Side-chain swaps in a nanobody designed against HPr

The target was the phosphocarrier protein HPr from Bacillota: MLKRSLQITHKLEPQPASRFVKAANQFQSRISLEMDGHRVDGKSMMSVMELANHQANTLTLLVEGEDEATAIEVLGSILEKEIT

The starting binder was this nanobody: EVQLVESGGGLVQAGGSLRLFCAASGFTSNNFRTAWLRQAPGKRREWVADIITDEYKDYADSVKDRFTISRDNAKNTVSLQMNSLKPEDTAIYFCARRELTRIGGSPSTLEGYDYWGQGTQVTVSS

Predicted complex (target, then binder):
């Protein structure tokens, strides 16, 4: 399992969230997002948007699976552009 | 031992094209983010483009729509096709690789890369 924490400067909007969810669904790995102790399925658009309504300074990306190294790099890059 | 070698640099007139190649040797896998960065005279080295997979590529705004990054895993190469070149594209171009499991450093910064080539000079004349 790999983890990456990012500082939140900008709220995750629906279009970037959709890009994240679409990319996450291309990976075999289990993808989770965690904010303020709340962990959600990163492959579910509804869950990602619900998490994005929380106010926190840090978003954590968690990835576990056969393709976890590629997944965390791709998904981390999407998040870095959109919320930092 | 691992090595990155750039090639394809040279002198070209404005509006022209060049294709750069980054050849990798000694690596045991293709699990890398590969980037092109450049350093103009008197300037800091800046990120130009990178590739994680054929589906996940990114470009600096200043080169978007003019440059295309691609890779050929069978030949262990990454290339940068540079079209519509301008004098401000004059720089030493470096190939760099970041392991996908790397912790720390942003892939948009110099600190984010583990392996570097020696660079190839691109000069665009007006």
């Amino acid at each position: 399992m790999l983890k990456r924490s990012l500082q939140i400067t900008h709220k995750l909007e629906p279009q970037p969230a959709s890009r994240f969810v679409k990319a996450a669904n291309q990976f075999q790995s289990r993808i989770s997002l965690e904010m303020d102790g709340h962990r959600v399925d990163g492959k579910s658009m509804m869950s990602v948007m619900e998490l994005a309504n929380h106010q926190a300074n840090t978003l954590t990306l968690l990835v576990e699976g056969e393709d976890e190294a590629t997944a965390i790099e791709v998904l981390g890059s999407i998040l870095e552009k959109e919320i930092t | 031992e691992v090595q990155l070698v750039e090639s394809g640099g040279g002198l070209v007139q404005a509006g022209g094209s060049l294709r750069l190649f980054c050849a990798a040797s000694g690596f045991t896998s293709n699990n890398f983010r590969t980037a092109w960065l450049r350093q103009a005279p008197g300037k800091r080295r800046e990120w130009v483009a990178d590739i994680i997979t054929d589906e996940y590529k990114d470009y600096a705004d200043s080169v978007k729509d003019r440059f295309t990054i691609s890779r050929d895993n069978a030949k262990n190469t990454v290339s940068l096709q540079m079209n519509s070149l301008k004098p401000e594209d004059t720089a030493i171009y470096f190939c760099a690789r970041r392991e996908l499991t790397r912790i720390g450093g942003s892939p948009s910064t110099l600190e984010g890369y583990d392996y570097w080539g020696q660079g190839t000079q691109v000069t665009v004349s007006s």

The site lay mainly on the target's helices, along a stretch from Ala69 to Lys81 with Ala23 nearby. Acidic Glu73 sat amid small side chains such as Ala69, Thr70 and Val74, while Ser77, Glu80 and Lys81 formed a more polar end. All three of the nanobody's binding loops, CDR1, CDR2 and CDR3, reached this surface. Residues are numbered sequentially along each chain, without an antibody numbering scheme.

Every structure and binding effect described here was predicted by computer, and none was measured. Each round made one swap in the running best, which at first was the starting nanobody.

The first round changed serine 106 to tyrosine in CDR3, where the serine had hydrogen-bonded to the target's Glu80. The swap was predicted to be neutral and was not kept. Tyrosine rested against Glu80 instead, so packing may have made up for the lost bond, or the bond may have mattered little.

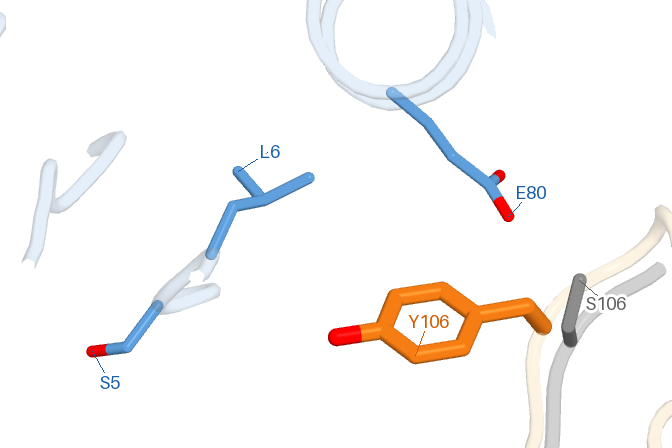
Serine 106 to tyrosine, with the old side chain in gray, the new one in orange, and the target's Ser5, Leu6 and Glu80 in blue. Only one of the repeated predictions is pictured each time, with dashes for its possible hydrogen bonds; some don't hold up in repeat predictions, and the text doesn't count them.

Arg98 in CDR3 formed a salt bridge with the target's Glu73, and the next swap was arginine 98 to asparagine. The modelled interaction got much weaker. The variant had no reliable placement on HPr, probably because short, neutral asparagine offered neither the reach nor the charge to pair with the glutamate.

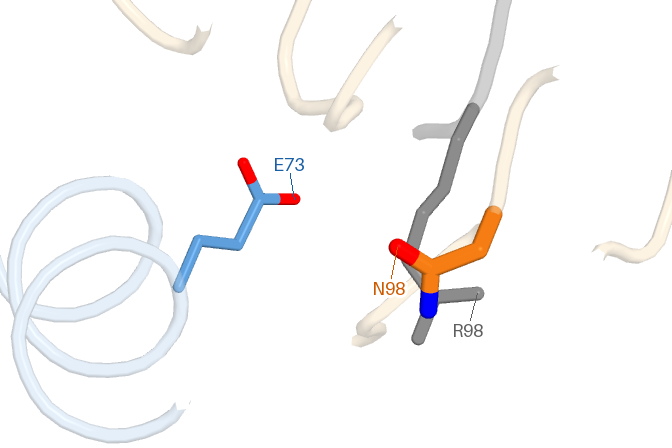
Arginine 98 to asparagine, beside the target's Glu73.

In CDR1, arginine 33 to leucine replaced a side chain that lay against the target's Glu73, formed a salt bridge with it and hydrogen-bonded to Ser77. This variant came out far behind in the prediction, and its position on the target became uncertain. Leucine can supply neither charge nor a side-chain hydrogen bond, which likely accounted for the loss.

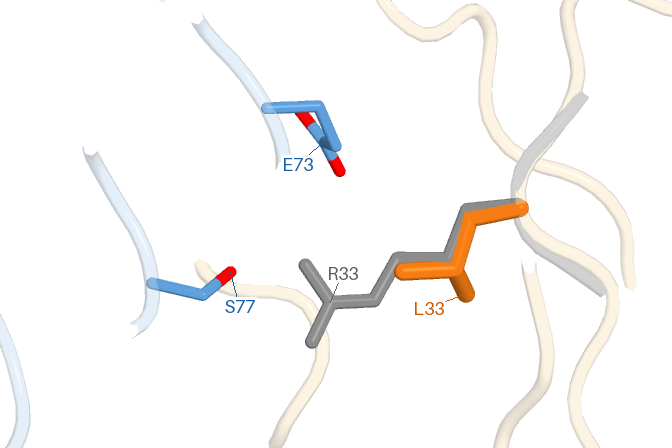
Arginine 33 to leucine, overlaid on the earlier design's pose, with the target's Glu73 and Ser77.

Round four changed arginine 33 to tyrosine, again replacing the partner of the target's Glu73 and Ser77. The result was a poorer predicted binder with no dependable bound structure. Tyrosine's length and hydroxyl may have softened the loss compared with leucine, but both swaps suggested a need for positive charge here.

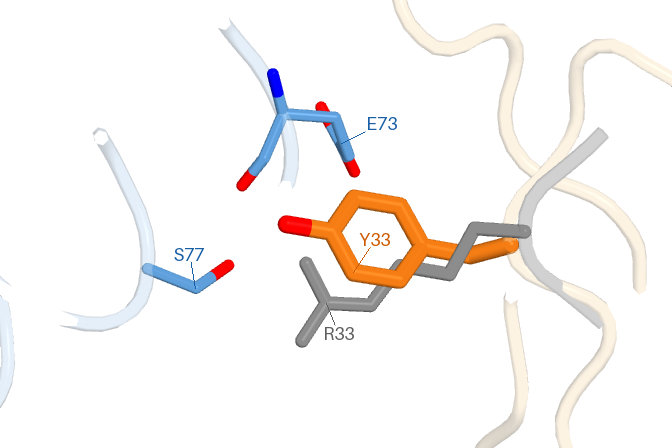
Arginine 33 to tyrosine, overlaid on the earlier design's pose, with the target's Glu73 and Ser77.

In CDR2, Tyr56 lay against the target's Ala23 and Val74. Changing tyrosine 56 to phenylalanine left predicted binding about level, so tyrosine stayed. The new ring kept those contacts and also met the target's Phe27, suggesting that the hydroxyl was dispensable on this nonpolar patch.

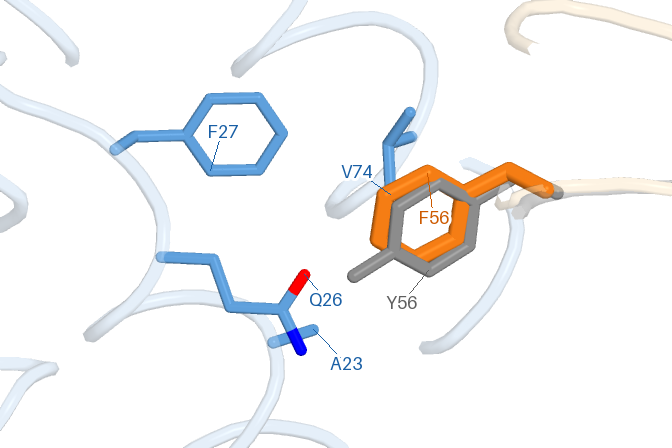
Tyrosine 56 to phenylalanine, with the target's Ala23, Gln26, Phe27 and Val74.

Next came leucine 100 to valine, at a CDR3 position that covered the target's Ala69, Thr70 and Glu73. The swap was predicted to weaken binding, and the complex could no longer be modelled with confidence. Valine is also hydrophobic, but it is shorter and perhaps could not span that surface.

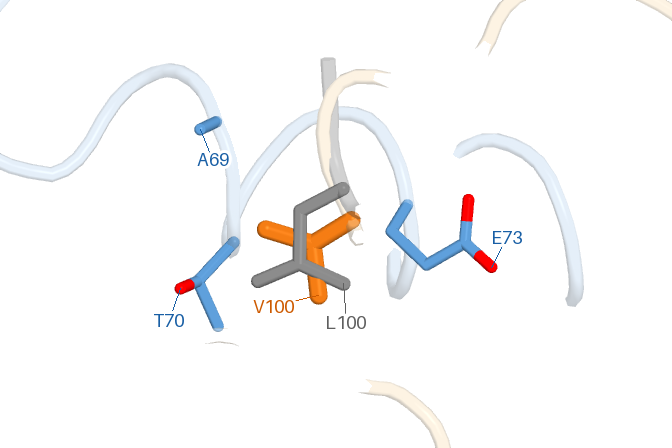
Leucine 100 to valine, with the target's Ala69, Thr70 and Glu73.

Ile52 in CDR2 sat against the target's Glu73 and Val74. With the swap of isoleucine 52 to phenylalanine, the nanobody became a far poorer predicted binder. No trustworthy arrangement of the pair emerged, and one plausible reading was that the rigid ring needed more room than the helix left it. The starting design remained the running best.

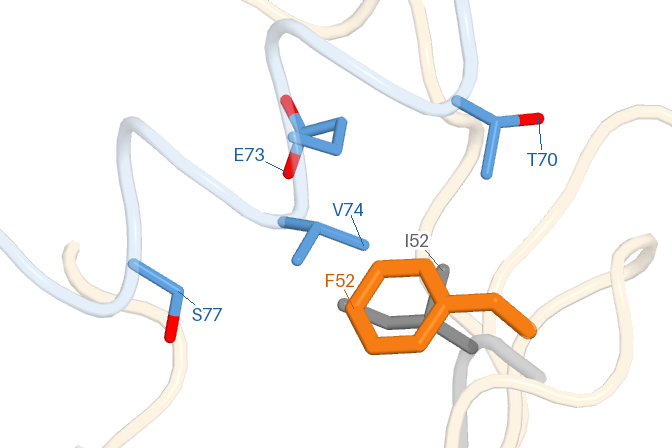
Isoleucine 52 to phenylalanine, with the target's Thr70, Glu73, Val74 and Ser77.

Round eight changed leucine 100 to phenylalanine, returning to the residue over the target's Ala69, Thr70 and Glu73. The variant came out ahead in the prediction and became the running best. Phe100 kept those contacts, and a backbone hydrogen bond to the target's Arg4 appeared. The broad ring probably covered this part of the helix more fully than leucine had.

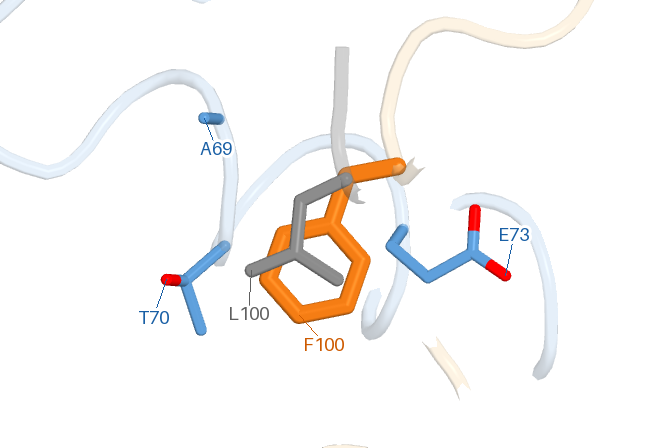
Leucine 100 to phenylalanine, with the target's Ala69, Thr70 and Glu73.

Phenylalanine 100 to histidine then exchanged the ring on the target's Ala69, Thr70 and Glu73 for a different one. This was predicted to be deleterious, and Phe100 stayed. Histidine touched the same residues and even hydrogen-bonded to Thr70. Its smaller, more polar ring may have packed less well, and a new hydrogen bond often gains little because both partners must first give up water.

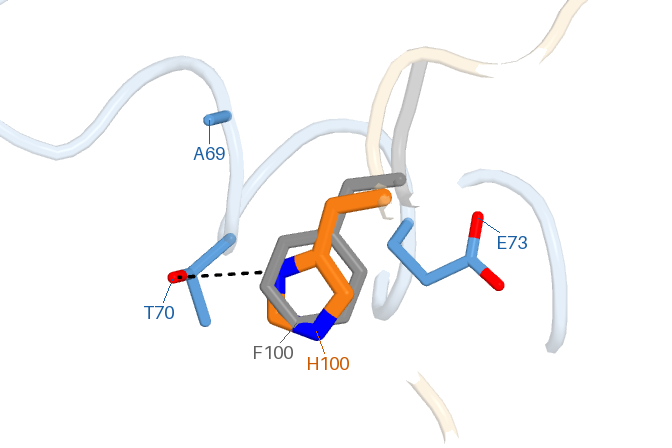
Phenylalanine 100 to histidine, with the target's Ala69, Thr70 and Glu73.

Farther along CDR3, leucine 110 to alanine altered a residue with no lasting contact with HPr. The prediction hardly moved, and the swap was set aside. Alanine also stayed clear of the target. Elsewhere, the binder's Arg98 no longer sat near the like-charged target Arg4, and its Ser106 lost the bond to Glu80, changes that were perhaps minor or offsetting.

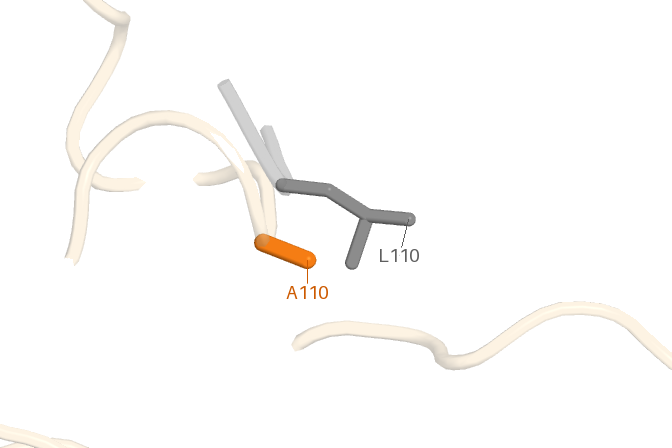
Leucine 110 to alanine, with no target residue near enough to be drawn.

Round eleven changed threonine 101 to glycine in CDR3. The threonine had touched the target's Ala69 at the start, but in the running best it lay against Leu2. The modelled interaction got stronger, and the swap was carried forward. Gly101 made a backbone hydrogen bond to the target's Glu73, possibly because flexible glycine let the main chain approach it. The target's Arg4 also lost both its bond to the binder's Phe100 and its closeness to Arg98, so relief of repulsion may have contributed.

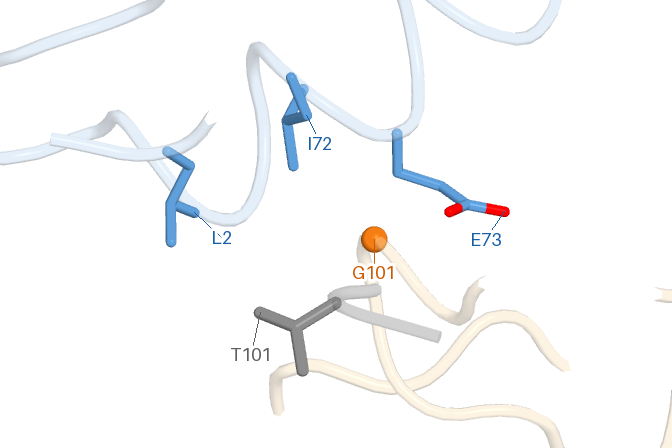
Threonine 101 to glycine, with the target's Leu2, Ile72 and Glu73.

Back in CDR2, tyrosine 56 to leucine replaced the ring spanning the target's Ala23 and Val74. The swap was predicted to weaken binding greatly. Leucine reached only Val74, and other binder residues shifted: Ile52 left Val74, Asp58 lost its salt bridge to the target's Lys81, and Arg33 gave up Ser77, pairing with Glu80 and nearing the positive Arg4. The binder's Gly101 gained a backbone bond to Ala69. The aromatic ring had apparently helped seat the whole interface.

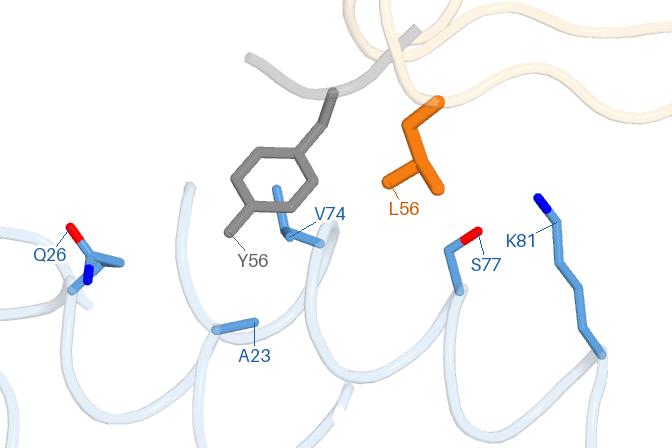
Tyrosine 56 to leucine, with the target's Ala23, Gln26, Val74, Ser77 and Lys81.

Arg102 in CDR3 only grazed the target's Glu73. When the next round changed arginine 102 to leucine, the variant came out behind in the prediction. Leucine found no stable partner, and the binder's Arg98 again lay near the target's Arg4. Losing a positive charge near Glu73 may have mattered, though such sparse contacts did not settle the cause.

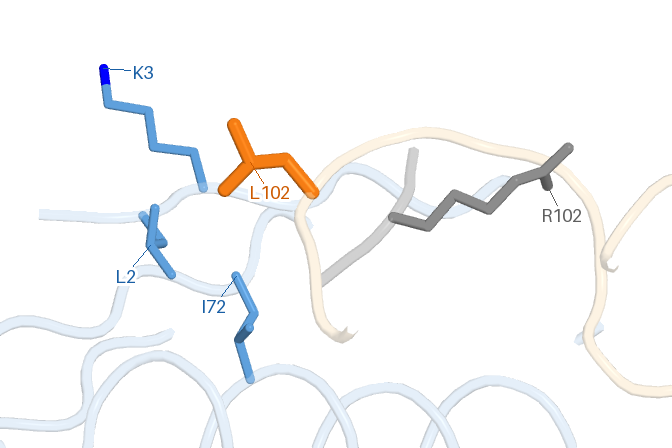
Arginine 102 to leucine, with the earlier binder overlaid on the new pose beside the target's Leu2, Lys3 and Ile72.

Proline 107 to serine changed a CDR3 residue that brushed the target's Glu80. The modelled interaction was about as strong as before, and proline was retained. Serine made only glancing contact with the target's Ser77 and Glu80, so the loop did not seem to depend on proline's rigidity.

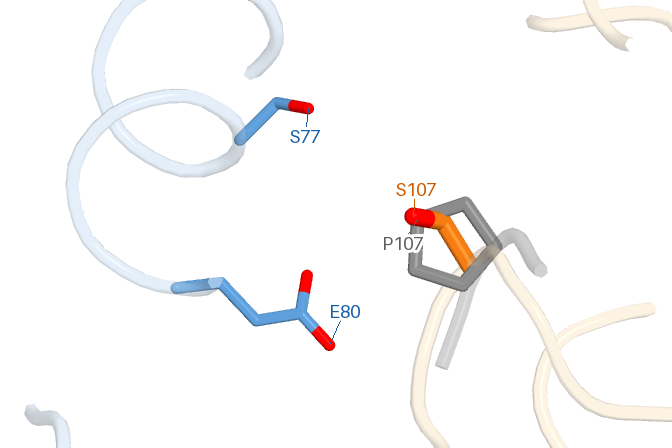
Proline 107 to serine, with the target's Ser77 and Glu80.

Its neighbour Ser108 had no persistent contact with HPr. Changing serine 108 to phenylalanine was predicted to be beneficial, and this variant became the running best. The ring settled against the target's Glu80 and Lys81, most likely using the nonpolar carbons that lead to their charged tips. The gain came even though the binder's Arg98 was once more close to the target's Arg4.

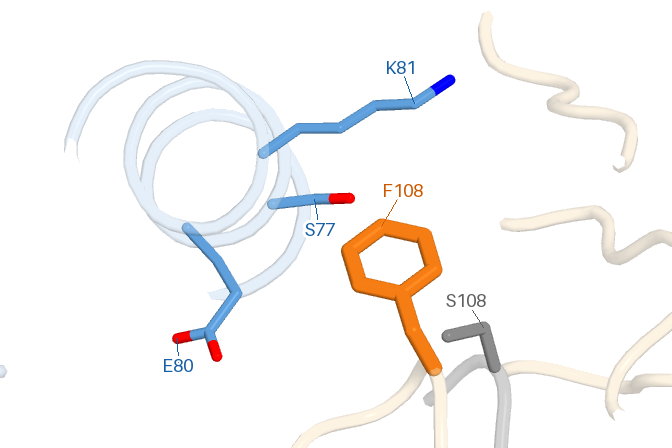
Serine 108 to phenylalanine, with the target's Ser77, Glu80 and Lys81.

The following swap, phenylalanine 108 to leucine, replaced that ring on the target's Glu80 and Lys81. The modelled interaction got weaker, so Phe108 remained. Like serine, leucine made no sustained contact. Hydrophobicity alone seemed insufficient without the ring's reach and flat face.

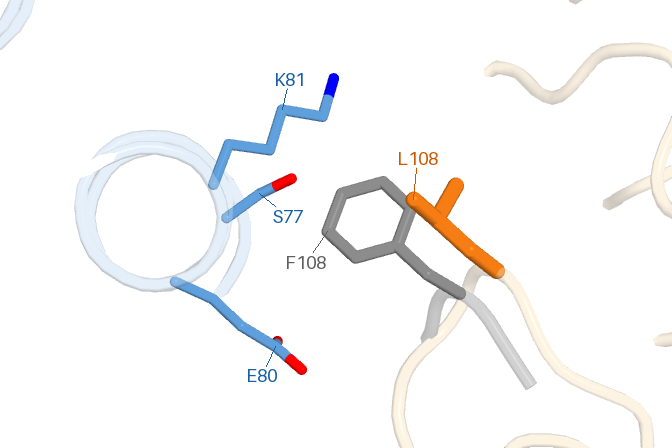
Phenylalanine 108 to leucine, with the target's Ser77, Glu80 and Lys81.

Phenylalanine 100 to arginine revisited the ring covering the target's Ala69, Thr70 and Glu73. The two designs came out about even in the prediction, and phenylalanine was kept. Arginine covered the same residues and hydrogen-bonded to Thr70. Elsewhere in the binder, Phe108 gained contact with Ser77, Arg33 stopped packing against Glu73, and Arg98 was no longer near Arg4. Since histidine had also bonded to Thr70, arginine's greater reach was the likelier reason it matched the ring.

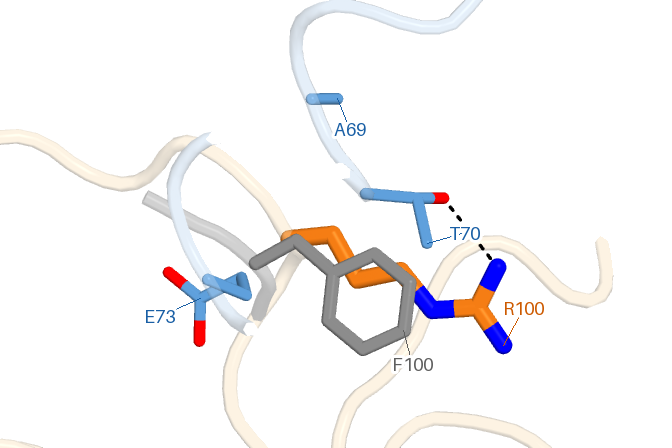
Phenylalanine 100 to arginine, with the target's Ala69, Thr70 and Glu73.

In CDR2, tyrosine 56 to arginine replaced the ring lying on the target's Ala23 and Val74. This gave a poorer predicted binder and was not kept. Arginine held on to Val74 but lost Ala23, as leucine had, which supported the idea that this patch suited an aromatic ring able to cover both.

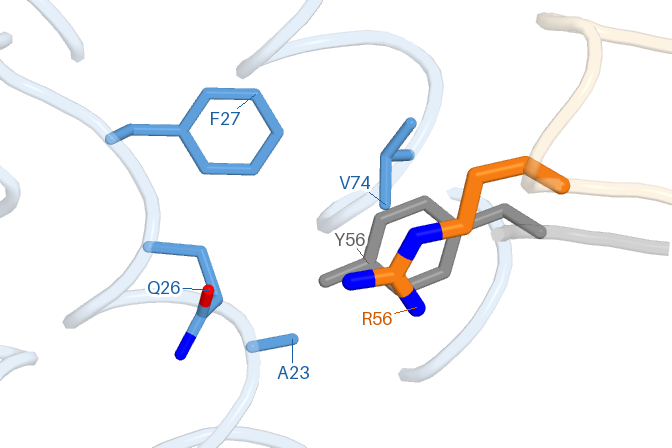
Tyrosine 56 to arginine, with the target's Ala23, Gln26, Phe27 and Val74.

The best design overall carried three CDR3 swaps: leucine 100 to phenylalanine, threonine 101 to glycine and serine 108 to phenylalanine. It came out far ahead of the start in the prediction, with a confidently modelled interface.

Its sequence was: EVQLVESGGGLVQAGGSLRLFCAASGFTSNNFRTAWLRQAPGKRREWVADIITDEYKDYADSVKDRFTISRDNAKNTVSLQMNSLKPEDTAIYFCARREFGRIGGSPFTLEGYDYWGQGTQVTVSS

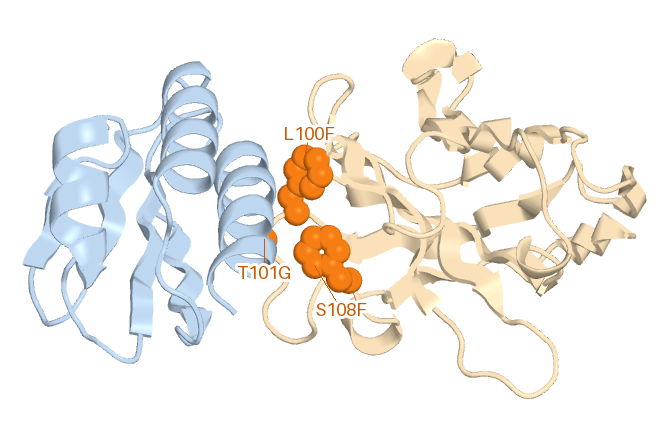
The whole final complex, with HPr in pale blue, the nanobody in pale orange and the side chains that differ from the start as orange spheres.

Taken together, the predictions favored a binder organized around the target's Glu73, with arginines at binder positions 33 and 98 supplying salt bridges and glycine at 101 offering its backbone. Around that centre they favored an aromatic ring at 56 over the target's Ala23 and Val74, isoleucine at 52, a large side chain such as phenylalanine or arginine at 100, and phenylalanine at 108 against the target's Glu80 and Lys81. The binder's Asp58 paired with Lys81 but was never swapped, so its contribution remained unknown. Binder positions 106, 107 and 110 each tolerated the one alternative tried.

The predictions argued against uncharged replacements for the binder's Arg33, Arg98 and even the lightly engaged Arg102. They also disfavored a bulky ring at 52, leucine or arginine at 56, smaller side chains at 100, and leucine or serine at 108. On this face of HPr, the better predicted binders kept positive charge beside the central glutamate and laid broad side chains over the helical surface around it.